# Shaping a nanobody against ribosomal protein uL10

The target was uL10 from Clostridia, a protein of the large ribosomal subunit that helps form the ribosomal stalk.

Target sequence: MSKFQDQKKEVVAEIKNKLKDAQAFVLVDYKGISVAQDTEMRAAFRENNVEYKVYKNRLLKIALNDLGYTDFDSALVGSTAIALTKTDEINAPAKIIKEKSTAWKKLEMKCGMVEGKYFNTAECMALAAMPSRQGLITQIASLLIAPISGLARALNAVAEQKEA

Starting nanobody: QVQLQESGGGLVQAGGSLRLSCAGSGRTDLIYRMAWFRQAPGKEREFVSSIRIYSGSTVYRDSVKGRFTIARDNAANAVYLQMNSLKPEDTAVYYCAAVTFGYRGDYWGQGTQVTVSS

A model of the two together, with the target as the first chain:
């Protein structure tokens, strides 16, 4: 009994340490992907320095709530996985999920976090569409009170102009 | 609940140095980013520097880059700002601030006066 409770506490502590280190993460519904698709996705995440892991929803909830997040509870139902990065490539988790979701018509982006701030589904989709830029993290880090969603949309519009 | 207390302010001649400290108490494990702001008389509060607590990543206002260094004291639950090559325009009240994971409120210290004489 106490040994089993200790194991759960260790998993929660593991999740909390990963959440503390992450510059961005996305929660995703992985229901229905095949073993081959899962293997391909995990290889893409590893290649892009994204950690992908499945945790029990209740343990994710405890870890997120312990850190003071209040916006993730409704996303923690069903088949949930987390994709995290601690690198400056803050859009890498969302980009890979969007690419695989488009190709497979599975994987559903739920929500996420960028630089400590909650991102809803639409904001994560916008982040996935942005080109990777080193300056993006600096701009987000200097915005203590501005809405991140507005910044992500503005940066995406600028990026599309330059690629044209 | 997070409480912040600054120390280390004072009077210094131009070209001199000061080190400011910000000690946190309470739920300091919830702090995502700590920052220094400053406010000169008649001016708006302006960003000086910040540090992401767990990664150590730093951001500086351009006018202080190369002169100021922000760092975390791993042993003391504190963040310090080393200010070198001080100029009269650095004269201000310096505030320590913290934001938590999820940006669920700002926490501010009381401020410490830094005065740089010519």
């Amino acid at each position: 009994m106490s040994k089993f409770q200790d194991q759960k506490k260790e998993v929660v502590a593991e999740i909390k340490n990963k959440l503390k280190d992450a510059q961005a993460f996305v929660l995703v519904d992985y229901k229905g992907i095949s073993v081959a698709q899962d293997t391909e996705m995990r290889a893409a995440f590893r290649e892009n320095n994204v950690e992908y892991k499945v945790y029990k929803n209740r343990l994710l909830k405890i870890a997120l709530n312990d850190l003071g997040y209040t916006d993730f509870d409704s996303a923690l139902v069903g088949s949930t996985a987390i994709a995290l990065t601690k690198t400056d490539e803050i859009n890498a988790p969302a980009k890979i999920i969007k690419e695989k979701s488009t190709a497979w018509k599975k994987l559903e982006m739920k929500c996420g976090m960028v630089e400590g701030k909650y991102f809803n589904t639409a904001e994560c989709m916008a982040l996935a569409a942005m080109p990777s830029r080193q300056g993006l993290i600096t701009q987000i880090a200097s915005l203590l009170i501005a809405p991140i969603s507005g910044l992500a949309r503005a940066l995406n519009a600028v990026a599309e102009q330059k690629e044209a | 609940q997070v409480q912040l207390q600054e120390s280390g302010g004072g009077l210094v001649q131009a070209g001199g140095s000061l080190r400011l400290s910000c000690a946190g108490s309470g739920r300091t494990d919830l702090i995502y980013r700590m920052a220094w702001f400053r406010q000169a008389p008649g001016k708006e509060r302006e960003f000086v520097s910040s540090i992401r607590i767990y990664s150590g990543s730093t951001v500086y206002r351009d006018s202080v880059k190369g002169r100021f260094t922000i760092a975390r004291d791993n042993a003391a639950n504190a963040v310090y700002l080393q200010m070198n090559s001080l100029k009269p325009e650095d004269t201000a009240v310096y505030y320590c601030a913290a934001v938590t994971f999820g940006y669920r409120g700002d926490y501010w210290g009381q401020g410490t006066q830094v005065t740089v004489s010519s």

Residues are numbered sequentially along each chain, not by an antibody scheme. All structures and binding changes described here were computational predictions rather than experimental observations.

The starting site brought together three stretches of the target: a helix end at K20–A22, another helix end and its loop at D66–T70, and a loop at E115–G116. The binder's CDR2 met the first, while CDR1 and CDR3 mainly engaged the other two. Each trial mutated the best design so far, called the parent, and was judged against it.

## CDR1, CDR2 and the E115 loop

In trial 1, one change was made to the binder: R52Y. The predicted outcome for binding was a decline. In CDR2, R52 had hydrogen-bonded to the backbone of target D21 and A22. Tyrosine instead bonded to and rested against target E115, and in the shifted pose binder Y32 lost its bond to E115 and binder G102 its bond to target G116. Arginine, with several hydrogen-bond donors, probably suited the exposed carbonyls of a helix end better.

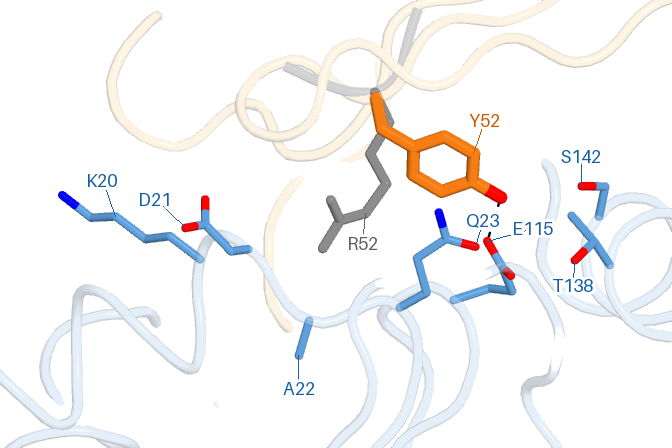
R52Y near target D21, A22 and E115, with the old side chain in gray, the new one in orange and target residues in blue. The close-ups each come from a single predicted structure, whose polar contacts are dashed; the text goes by what most predictions agree on, which may be fewer bonds.

As for Y32W in trial 2, this binder was predicted to hold the target more loosely. Y32 in CDR1 had hydrogen-bonded to target E115 and lain against E115 and G116. The tryptophan variant could not be placed reliably, so poor fit of the larger ring was only a possible explanation.

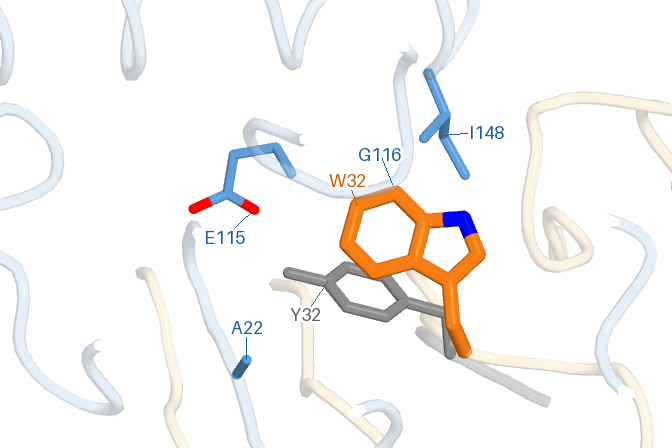
Y32W beside target A22, E115 and G116.

Trial 3 brought Y32H/G102S: computed binding held about steady versus the parent. Histidine kept the packing on target E115 and G116 and bonded to the E115 backbone. In CDR3, serine preserved the backbone bond to target G116 and added bonds to G68 and Y69. Binder R27 gained a salt bridge with target D66, but binder D29 also approached that like charge. Gains and costs may have cancelled, and the parent was retained.

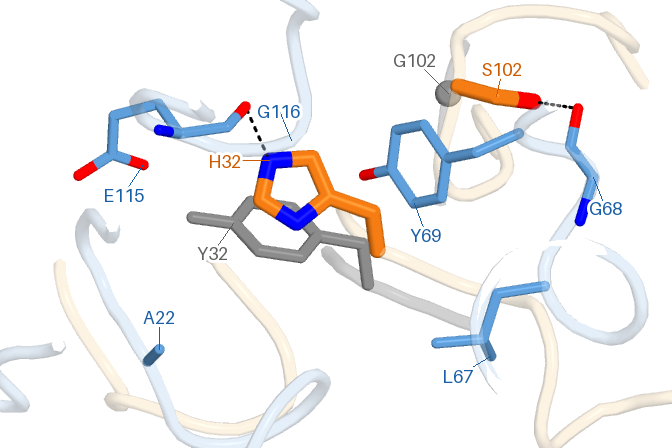
Y32H/G102S with target G68, Y69, E115 and G116.

## The side chains around target K20

The F101Y variant of trial 4, modelled in complex with the target, was seemingly a stronger binder. It became the parent. Both rings at this CDR3 position packed against target K20, L67 and Y69. As the pose moved, binder Y54 gained contact with target D21, while binder R27 lost its bond to the target's D66 backbone. The added hydroxyl had no evident partner, so its benefit may have been indirect.

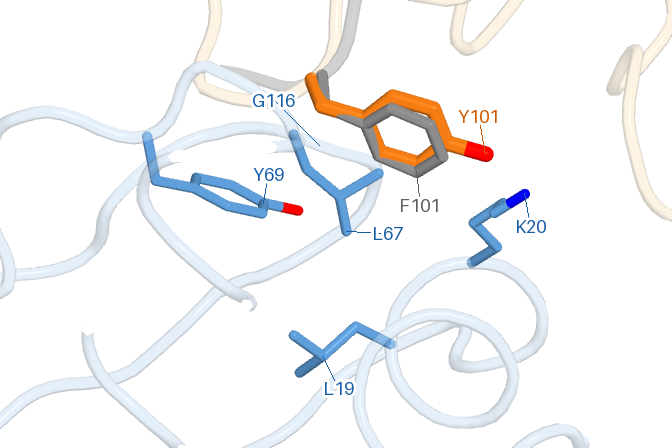
F101Y among target K20, L67 and Y69.

The Y54S mutant of trial 5 was expected to bind far less avidly than the parent. Y54 in CDR2 had covered target K20 and D21, whereas serine only grazed K20. An aromatic ring can lie along the hydrocarbon part of a lysine, and losing that surface probably explained the drop.

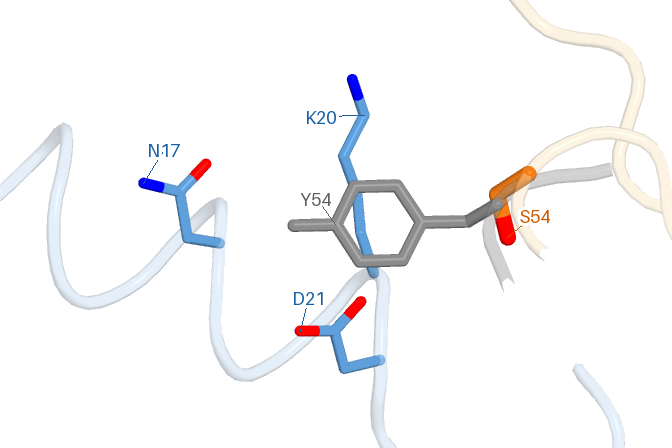
Y54S beside target N17, K20 and D21.

Trial 6 made two changes to the binder: Y54N/Y101F. The result was a decline in predicted binding. Asparagine still touched target K20 and hydrogen-bonded to D21, and phenylalanine kept the packing partners of Y101. The result fitted a preference for tyrosine at both positions, although the cost could not be divided between them.

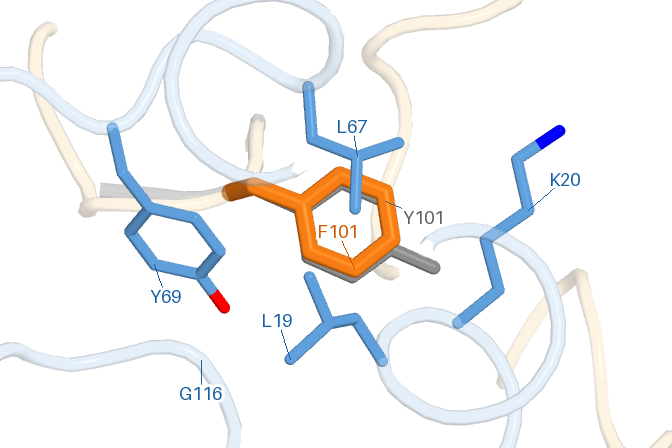
Y101F near target K20, L67 and Y69, with the old binder laid onto the new pose.

## Between target Q23 and E115

With Y32R, in trial 7, the binder was predicted to grip the target more tightly, and the mutation was carried forward. Where tyrosine had offered target E115 a hydrogen bond, arginine formed a salt bridge and also bonded to target Q23 and the A22 backbone. Binder R52 gained a bond to Q23, and binder Y103 a backbone bond to target G116. A flexible, positive side chain apparently suited this acidic, polar spot better than the rings tried there.

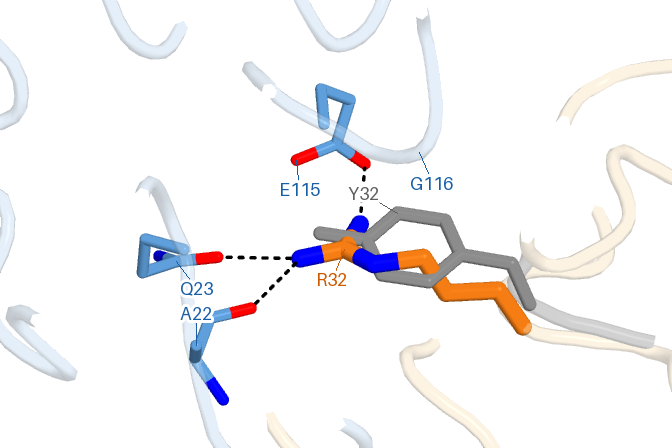
Y32R with target A22, Q23, E115 and G116.

Trial 8 brought R52L: modelled binding deteriorated versus the parent. R52 had been bonding to target Q23 and the K20 backbone, and leucine only brushed those residues. As with tyrosine earlier, the likely cost was the loss of arginine's hydrogen bonds around the helix end.

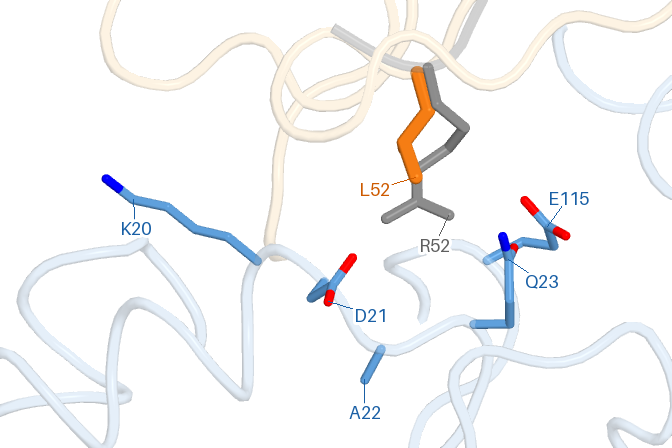
R52L beside target K20, D21, A22 and Q23.

## The G68–Y69 loop and the helix bearing I145

Modelled on the target, the D106N variant of trial 9 seemed no different as a binder and was not kept. D106 in CDR3 had no stable target contact, and asparagine merely skimmed target L144 and P147, although binder F37 gained contact with target I145. The charge at position 106 appeared to matter little in this parent.

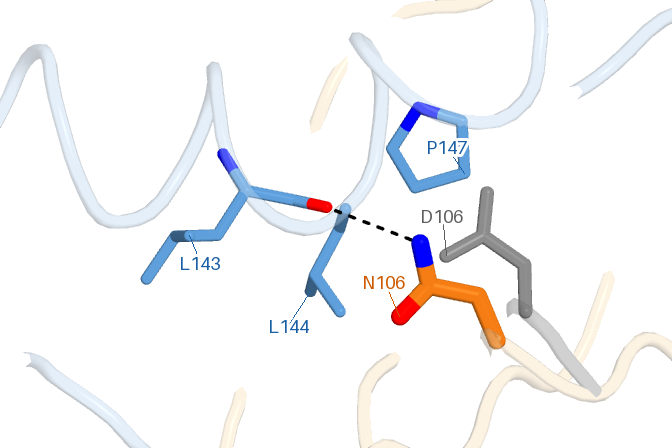
D106N near target L143, L144 and P147, with the old binder laid onto the new pose.

The G102A/R104K mutant of trial 10 was expected to bind more avidly than the parent, and replaced it. Alanine packed against target G68 and Y69 in place of glycine's backbone bond to G116, while lysine, like arginine before it, hardly reached G68. Binder Y101 gained a backbone hydrogen bond to target Y69, and binder R32 and R52 let go of target Q23 and rearranged their bonds to the target backbone. The alanine methyl was a plausible contributor, but neither mutation was tested alone.

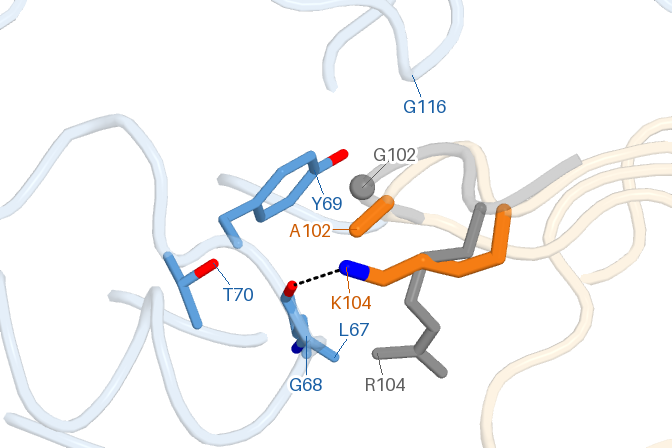
G102A/R104K with target G68, Y69, T70 and G116.

In trial 11, the binder received A35M/A102Y. The computed outcome was a decline in binding. A35, at the end of CDR1, had lightly touched target I145, whereas methionine made no lasting contact. Y102 kept the packing on target G68 and Y69 and added a hydrogen bond to D71. These contacts did not readily explain the decline, and either mutation could have caused it.

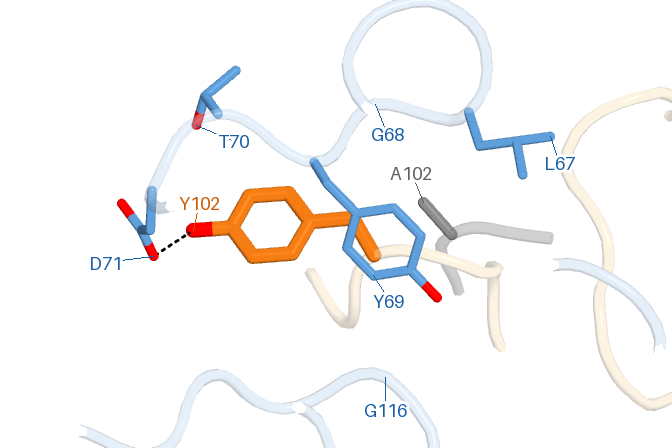
A102Y beside target G68, Y69 and D71.

As for A102L in trial 12, the binder was predicted to hold the target far more loosely. Alanine had sat against target G68 and Y69, but no dependable pose emerged with leucine. Its branched side chain may have crowded the loop. Size alone was probably not the explanation, since the larger tyrosine had found a placement.

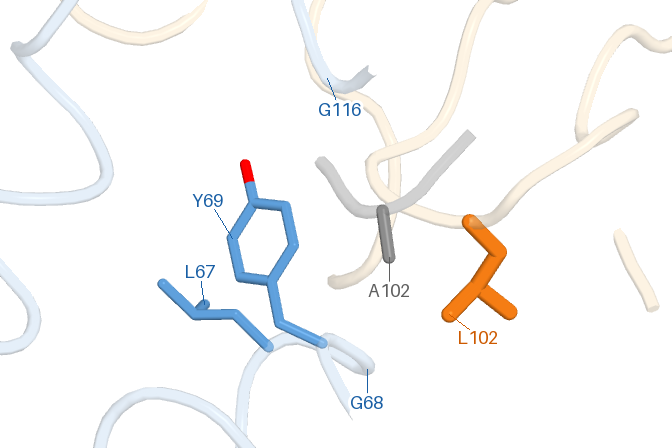
A102L near target L67, G68, Y69 and G116, with the variant laid onto the earlier design's pose.

Trial 13 brought Y101F/D106Y: predicted binding deteriorated sharply versus the parent. Phenylalanine retained the contacts of Y101, including the backbone bond to target Y69. Binder D106 had by now settled against target I145, and tyrosine there lost the contact. That loss may have added to the cost of undoing F101Y, but the two effects were not separated.

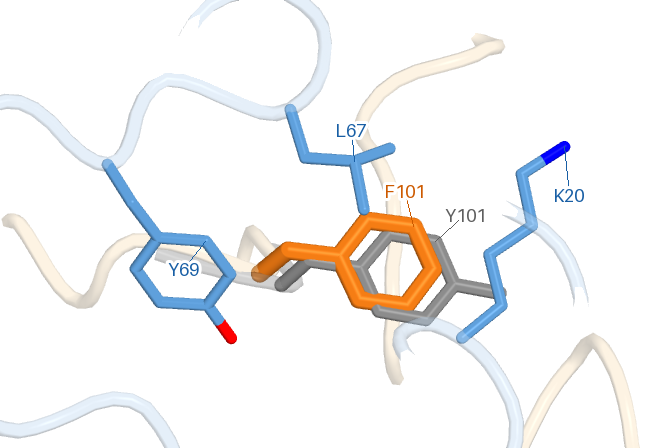
Y101F with target K20, L67 and Y69.

In the modelled complex, the Y54S/V99Y variant of trial 14 seemed a far weaker binder. Serine exchanged the ring's packing on target N17, K20 and D21 for a hydrogen bond to the K20 backbone. In CDR3, Y99 kept valine's contact with target I145 and extended it to A146. Because Y54S alone had been so costly in trial 5, it was the likelier cause, leaving the effect of V99Y unknown.

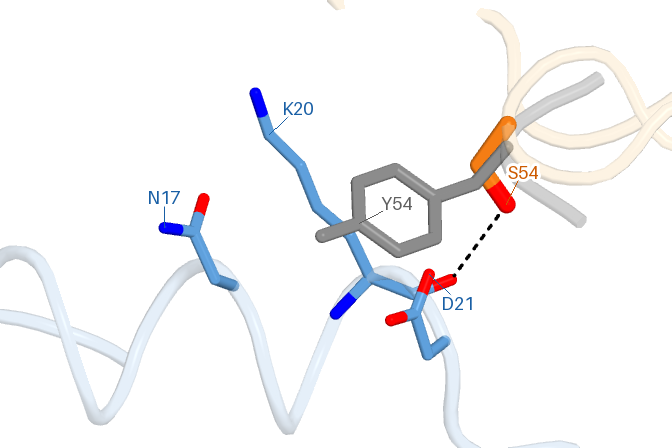
Y54S with target N17, K20 and D21.

The A35P mutant of trial 15 was expected to bind less avidly than the parent. Proline made fuller contact with target I145 than alanine had, so contact alone did not explain the result. Proline lacks a backbone NH and restricts the chain, which may have disturbed the nanobody's local structure.

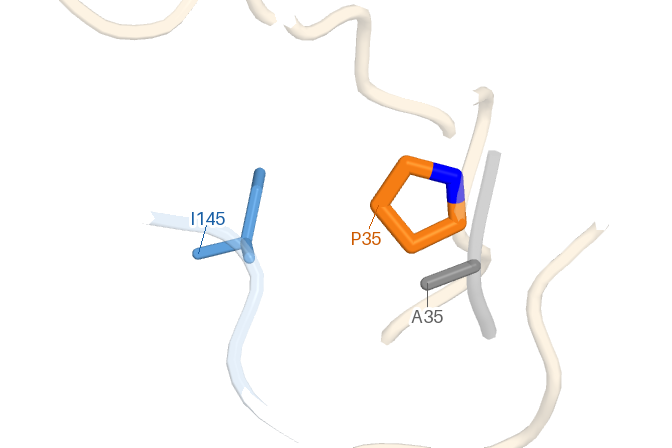
A35P beside target I145.

## The interface as a whole

The best design was that of trial 10, carrying Y32R/F101Y/G102A/R104K. It was predicted to bind far better than the starting nanobody, and its interface was modelled with confidence.

Final sequence: QVQLQESGGGLVQAGGSLRLSCAGSGRTDLIRRMAWFRQAPGKEREFVSSIRIYSGSTVYRDSVKGRFTIARDNAANAVYLQMNSLKPEDTAVYYCAAVTYAYKGDYWGQGTQVTVSS

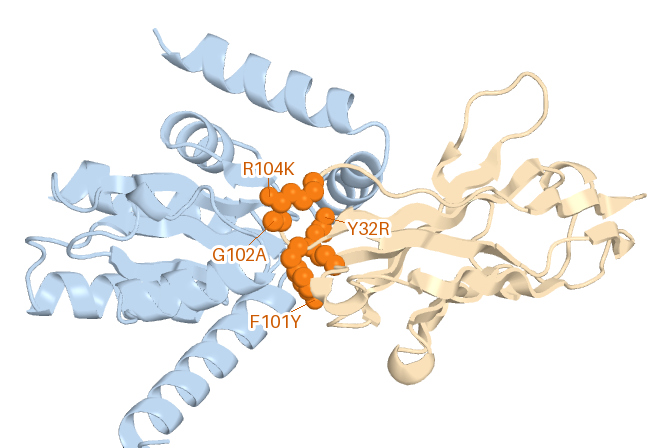
The final complex, with the target in pale blue, the binder in pale orange and side chains that differ from the start as orange spheres.

The predictions favored a binder that met target E115 with positive charge, through R32 and R33, and offered hydrogen bonds from R52 to the backbone of target K20 and A22. They favored tyrosines at binder positions 54 and 101, both against target K20, and a small residue such as alanine at 102, against target G68 and Y69. Binder Y103 held the backbone of target G116, while binder F37, V99 and D106 gathered around target I145, although their individual importance was not established.

The predictions disfavored replacing the binder's arginine at 52, shrinking the aromatic side chain at 54, or placing tryptophan at 32, leucine at 102 or proline at 35. An added contact was not enough by itself to improve predicted binding.